# A nanobody against an Actinomycetota transcriptional repressor

The starting design was a nanobody of 120 residues, set against a transcriptional repressor from Actinomycetota with its CDR2, CDR3 and one framework face doing most of the touching. All structures and binding effects here were predicted, and experiments might show otherwise.

Target sequence: MTTGSRGPEKRRNSSRRNLILEHLQGVDRFLSSQEIHKQMKSRGESLGLATVYRQLEILVDEGHLDSIVSPQGEKLFRHCGVDESHHHHIICRKCGMTRQIEISEVEEMAELAAKRYKFTEVTHNLEIFGLCEKCS

Starting nanobody, numbered sequentially rather than by an antibody scheme: QVQLQESGGGLVQPGGSLRLSCAASGSIDSFASIGWYRQDPGKGRELVALIYIDGSTQYAGSVKGRFTISRDNAKNTVYLEMSSLKPEDTAVYYCNAVKDVFKPEETGFWGQGTQVTVSS

Predicted structure:
Amino acid sequence: MTTGSRGPEKRRNSSRRNLILEHLQGVDRFLSSQEIHKQMKSRGESLGLATVYRQLEILVDEGHLDSIVSPQGEKLFRHCGVDESHHHHIICRKCGMTRQIEISEVEEMAELAAKRYKFTEVTHNLEIFGLCEKCS
Amino acid sequence: QVQLQESGGGLVQPGGSLRLSCAASGSIDSFASIGWYRQDPGKGRELVALIYIDGSTQYAGSVKGRFTISRDNAKNTVYLEMSSLKPEDTAVYYCNAVKDVFKPEETGFWGQGTQVTVSS
């Protein structure tokens, strides 16, 4: 990103980023970039899928969105209103309904494994996918 | 494959009302979301309203307060009640249903569209 595109492109990208963020603040679930792109099409100038994806990654880097990978490999996004670590989610793999959960047993297991195998500075990730009551 | 059939479009004066219907050939309980998009010729399709299987709804800002989406599972039909119609609401309205919001292109279905024309 260099000379001929700095001013207008930066302002358009910032406006586009804000539109995407505002859209996701109204949707309380994980969605793929394809679904977000479909939902955000407008009757005027429409954002391309690549642009939507790039803006989503920026928002994740800025801490405004959570990003996870589904069991089938799709990258999914959801507005993040809470600053926390070691939080886990249970997610409907059809409609994206999401609940934040805490599983103290997972934290305990990670500590025991680290001790048993003599690892330090361990981390872990856990996301649970299933079908919510309505999608069952 | 599931078929979606829109109906209820037509010509109305500004300030008028219409109800669009999207009838599905199968159970709408199989869809994670069903909604309405609209399109001008040569332009992209804009989201109008969306209803998720858990009953939550989503509206475009330009129609919020004037349009209401609802579902009738017994009739396998989703409705869009449109009131206070404006010339800017003129478009072809399409029903879209998605079984998996993680894979909307692979699991999505579109109707053929119904024309709504708002003119004085």

CDR2 lay across the target's Arg29 and reached its Cys95. In CDR3, Val101 and Phe102 made backbone hydrogen bonds to the target's Ser32, and the Phe102 ring rested among its Ser70, Leu76, Arg93, Gly96 and Phe129. Framework residues Asp40 and Glu46 formed salt bridges with the target's Arg43. Each round was compared with the parent, the best design up to that point.

## CDR2 and the Arg29 loop

Round 1 put phenylalanine in place of Tyr52 in CDR2, and against the parent it likely lost on binding. Tyrosine had packed against the target's Arg29 and hydrogen-bonded to its Gln39. Phenylalanine kept the Arg29 contact and added Val27 but had no hydroxyl for Gln39, while the binder's Phe102 lost touch with Ser70. The missing polar group may have mattered.

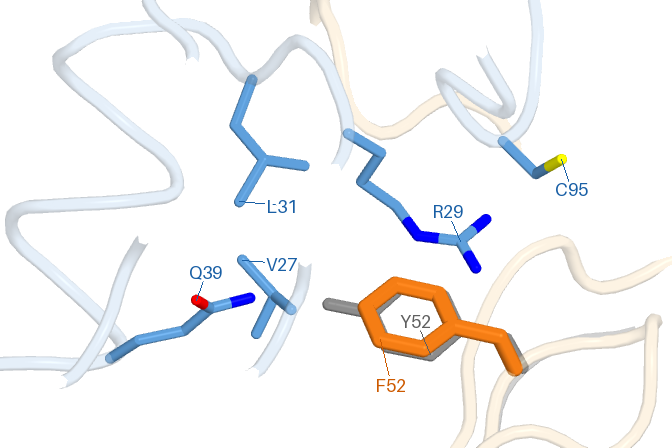
Phenylalanine in place of Tyr52 near the target's Val27, Arg29 and Gln39, with the old side chain gray, the new one orange and target residues blue. Throughout, dashed lines are the polar contacts of just the one model drawn; the text counts only contacts that most of the models share.

Round 2 combined tyrosine in place of Asp54, glutamine in place of Asp100 and leucine in place of Glu105. The predicted takeaway was that binding deteriorated sharply. No reliable pose emerged. Asp54 had formed a salt bridge with the target's Arg29, which tyrosine could not reproduce, whereas the two CDR3 residues had only grazed the target. That bridge was a plausible culprit, though never tested alone.

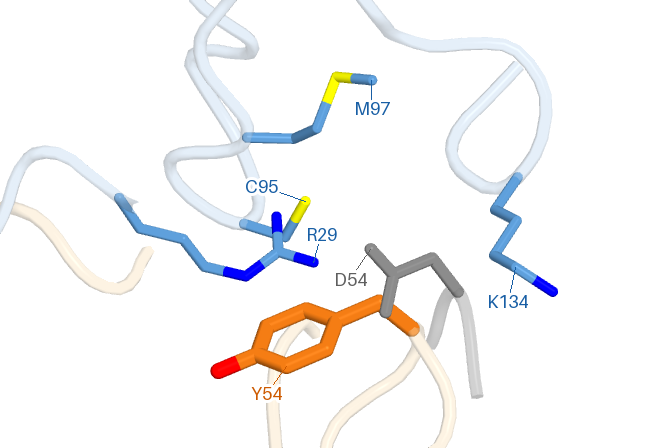
Tyrosine in place of Asp54, with the target's Arg29, Cys95 and Lys134.

For round 3, threonine in place of Ile53, the computed result was weaker binding. Isoleucine had leaned on the target's Cys95, Lys134 and Cys135, and threonine reached only the last two. New contacts from the binder's Ser30 and Leu50 did not compensate, suggesting that this cysteine-rich patch preferred the larger, nonpolar side chain.

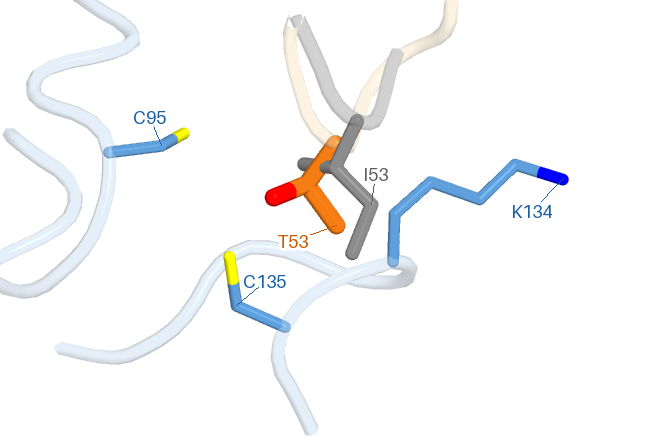
Threonine in place of Ile53, beside the target's Cys95, Lys134 and Cys135.

## Contacts along CDR2 and CDR3

Round 4 introduced methionine in place of Ser56, alanine in place of Val98 and glutamate in place of Lys103, which seemed to leave predicted affinity far lower. The variant could not be placed with confidence. Ser56 had hydrogen-bonded to the target's Arg29, Val98 had skimmed Lys38, and Lys103 had paired with Glu74. Charge reversal beside Glu74 could have been repulsive, but its share of the loss was unknown.

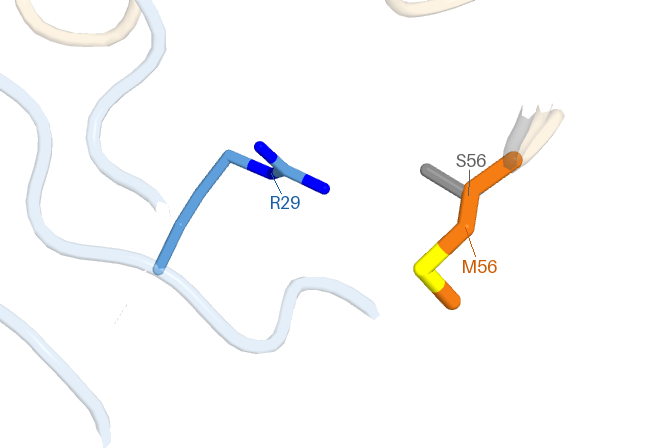
Methionine in place of Ser56 near the target's Arg29, with the variant overlaid on the parent's pose.

The round 5 form carried threonine in place of Asp100, asparagine in place of Val101 and tyrosine in place of Glu105, and was modelled to grip the target much less tightly. Its pose was uncertain. Of the three, only Val101 had been closely engaged, nestling against the target's Leu31 and Cys95 and bonding through its backbone to Ser32 and Lys94. A polar amide may have suited that spot poorly.

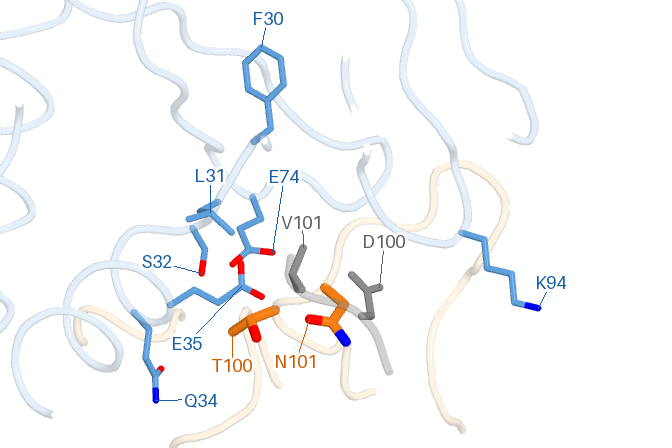
Asparagine in place of Val101 and threonine in place of Asp100, near the target's Leu31, Ser32 and Lys94.

The round 6 variant, with glutamate in place of Pro104, was predicted to bind less avidly than the parent. Proline had rested on the target's helical Gln34 and Glu35. Glutamate gained a salt bridge with Lys38 but sat close to the like-charged Glu35, and both Val101 and Phe102 lost their backbone bonds to the target's Ser32. Proline's rigidity had perhaps held CDR3 in shape.

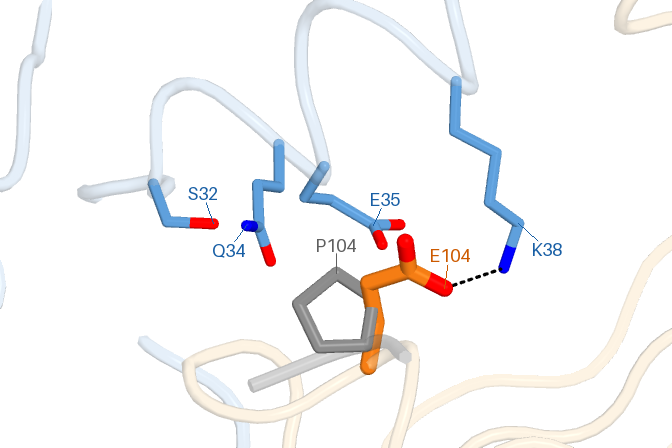
Glutamate in place of Pro104, with the target's Ser32, Gln34, Glu35 and Lys38.

## Position 52 and its neighbours

Round 7 put isoleucine in place of Tyr52, and against the parent it likely lost heavily on binding. No dependable pose was found. A short, branched side chain presumably could neither cover the target's Arg29 as a flat ring had nor offer Gln39 a polar partner.

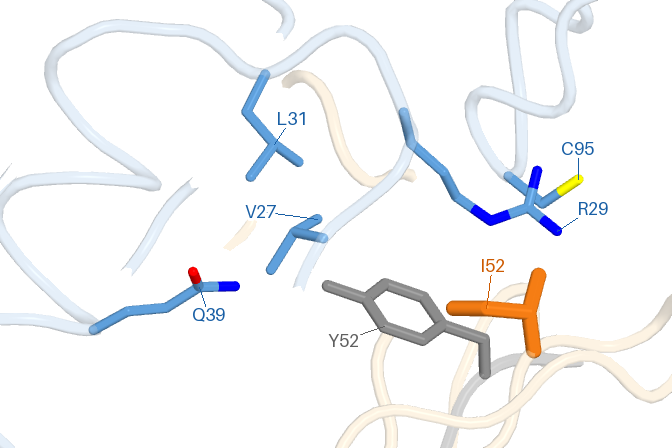
Isoleucine in place of Tyr52, near the target's Val27, Arg29 and Gln39.

Round 8 brought phenylalanine in place of Leu50 and leucine in place of both Tyr52 and Ser56. The upshot was a steep fall in predicted binding. Leu50 had only brushed the target's Glu35 and Gln39, but the other mutations removed hydroxyls that had bonded to Gln39 and Arg29. With no settled pose, the causes could not be separated.

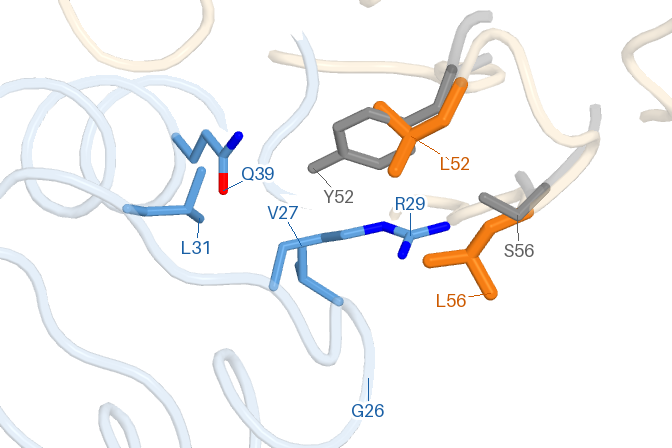
Leucines in place of Tyr52 and Ser56, near the target's Val27, Arg29 and Gln39.

For round 9, with aspartate in place of Tyr52 and glutamine in place of both Ile53 and Pro104, the computed binding was far weaker. The complex had no trustworthy arrangement. Aspartate might have complemented the target's Arg29 in charge, but the mutations together gave up the side chains that had covered Arg29, Cys95 and Glu35.

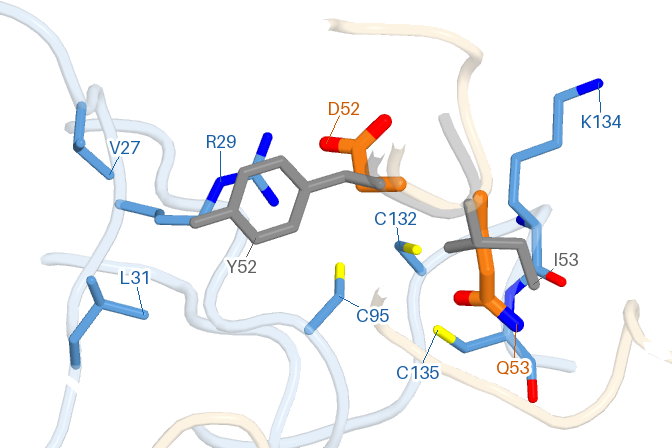
Aspartate in place of Tyr52 and glutamine in place of Ile53, overlaid on the parent's pose near the target's Arg29, Cys95 and Lys134.

## The edges of CDR3 and the Arg29 face

In round 10, asparagine in place of Asp100 appeared to leave predicted affinity higher, and this variant became the parent. Both side chains made only glancing contact with the target's Arg93 and Lys94, so the contacts did not explain the gain. Basic neighbours evidently did not make an acid the best choice.

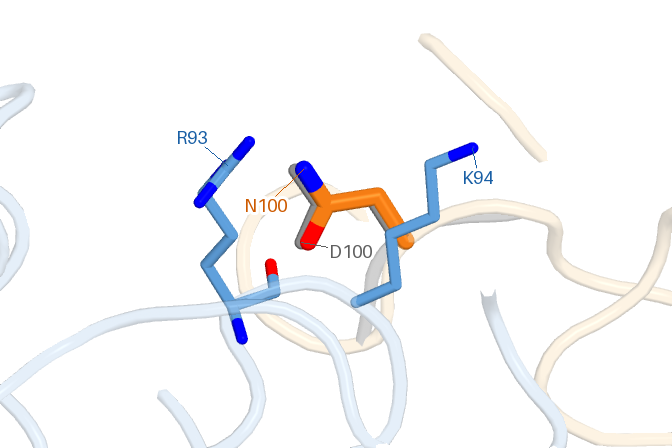
Asparagine in place of Asp100, beside the target's Arg93 and Lys94.

Round 11 returned to phenylalanine in place of Tyr52, now alongside Asn100, and this form was modelled to grip far less tightly. Tyrosine's contacts with the target's Arg29 and Gln39 gave way to no credible pose at all. The direction matched round 1, though why the loss was larger remained unclear.

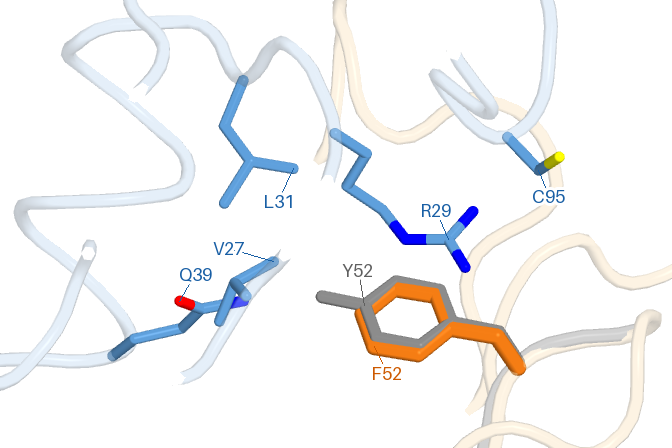
Phenylalanine in place of Tyr52, with the target's Arg29, Leu31 and Gln39.

The round 12 variant, with arginine in place of Lys103, was expected to bind more avidly than the parent and was carried forward. Both residues lay against the target's Glu74 and formed a salt bridge with it. Arginine's broad guanidinium group may have engaged the carboxylate better, though the contacts were unchanged.

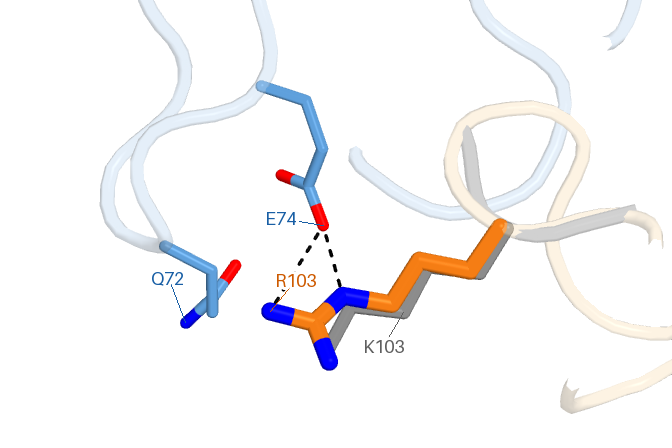
Arginine in place of Lys103, near the target's Gln72 and Glu74.

## Around Lys38 and the Arg93 loop

Round 13 placed isoleucine at Asn96 and glutamine at both Val98 and Lys99, and against the parent it likely lost on binding. The hydrogen bond to the target's Lys38 passed from Asn96 to Gln98, while position 99 stayed marginal. The binder's Trp110 gained contact with Lys38, but Val101 lost its backbone bond to the target's Ser32, a possible cost that no single mutation could be blamed for.

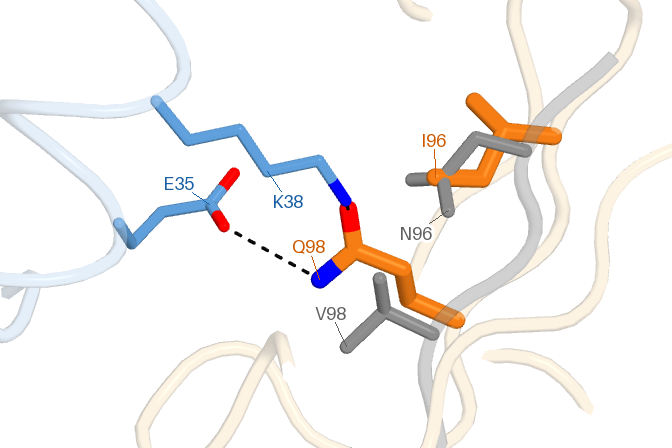
Glutamine in place of Val98 and isoleucine in place of Asn96, near the target's Glu35 and Lys38.

Round 14 put phenylalanine in place of Asn100, and the takeaway was poorer predicted binding. In the current parent, Asn100 hydrogen-bonded to the backbone of the target's Arg93. Phenylalanine traded that bond for packing against Lys94, and the binder's Ser30 also bonded to Lys94. A small, neutral, polar residue seemed the better fit.

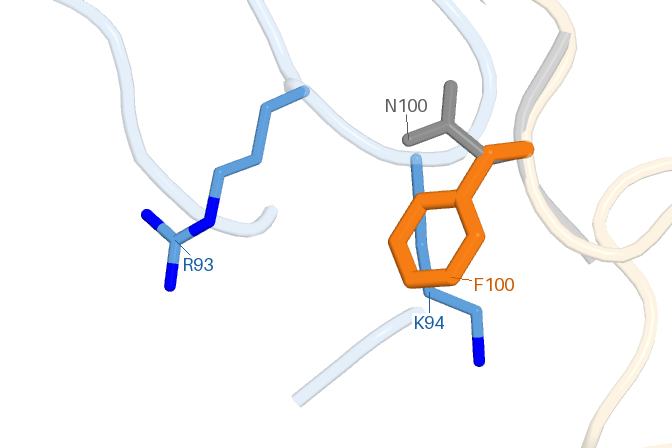
Phenylalanine in place of Asn100, beside the target's Arg93 and Lys94.

## The aromatic positions

For round 15, with alanine in place of Ser33, tryptophan in place of Tyr52 and arginine in place of Lys99, the computed binding was tighter, and all three mutations entered the parent. Position 33 made no lasting target contact, and position 99 still just skirted the target's Lys94. Tryptophan gave up the Gln39 bond but spanned Val27, Arg29 and Cys95. The binder's Gln58 also gained a bond to the target's Gly26 backbone, and Asn96 and Trp110 settled against Lys38. The wider ring may have helped, although it was never tried alone.

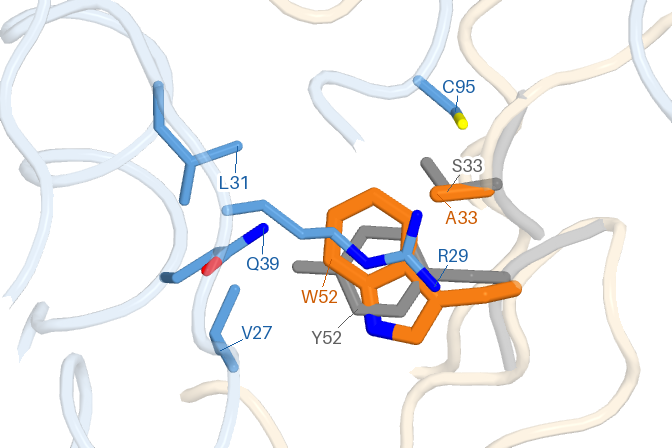
Tryptophan in place of Tyr52 and alanine in place of Ser33, with the target's Val27, Arg29 and Cys95.

In round 16, isoleucine in place of Phe102 seemed to leave predicted affinity much lower. It retained contact with the target's Leu76 and Arg93 but lost Ser70, Phe129 and the backbone bond to Ser32. The binder's Arg103 also parted from Glu74, and Trp52 from Cys95. Despite new contacts with the target's Lys94, the ring had apparently anchored more than its own site.

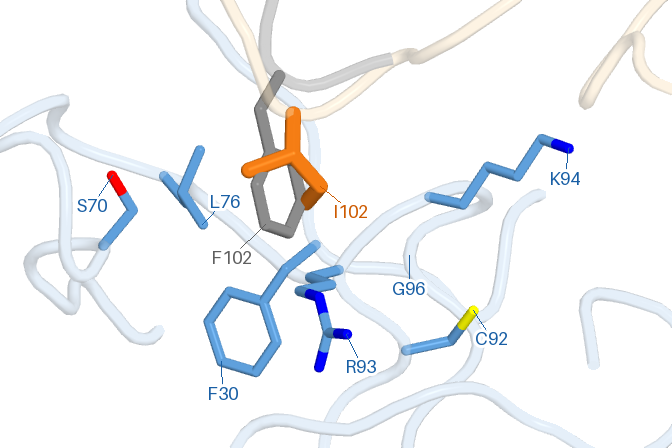
Isoleucine in place of Phe102, among the target's Ser70, Leu76 and Arg93.

## The interface as a whole

The best design came from round 15 and carried Ala33, Trp52, Arg99, Asn100 and Arg103. It had a confidently modelled interface and was predicted to bind far better than the starting design.

Its sequence: QVQLQESGGGLVQPGGSLRLSCAASGSIDSFAAIGWYRQDPGKGRELVALIWIDGSTQYAGSVKGRFTISRDNAKNTVYLEMSSLKPEDTAVYYCNAVRNVFRPEETGFWGQGTQVTVSS

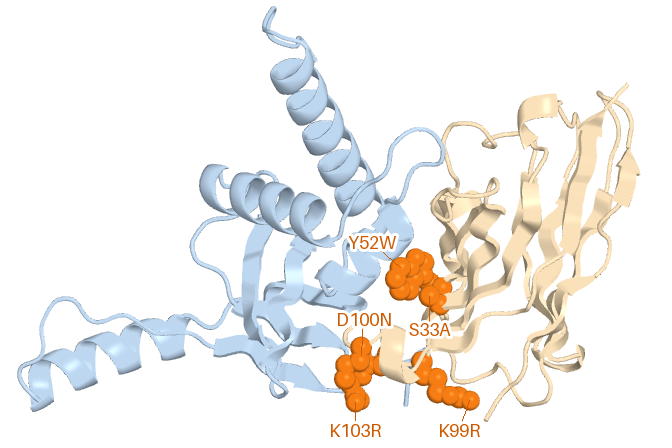
The whole final complex, with the target pale blue, the binder pale orange and side chains that differ from the start as orange spheres.

The predictions favored a CDR3 anchored by aromatic Phe102 near the target's Leu76 and Phe129, with Pro104 against Glu35 and the backbone bonds to Ser32 intact. They preferred neutral asparagine at binder position 100 and arginine at 103, facing the target's Glu74. In CDR2 they favored nonpolar Ile53 and a large ring bearing a polar group at 52, either tyrosine or, alongside two other mutations, tryptophan.

The binder's Asp54, Ser56, Asn96 and Val101 were changed only in losing combinations, so the case for keeping them was indirect, and the framework salt bridges to the target's Arg43 went untested. The predictions argued against phenylalanine or isoleucine at 52, threonine at 53, phenylalanine at 100, isoleucine at 102 and glutamate at 104.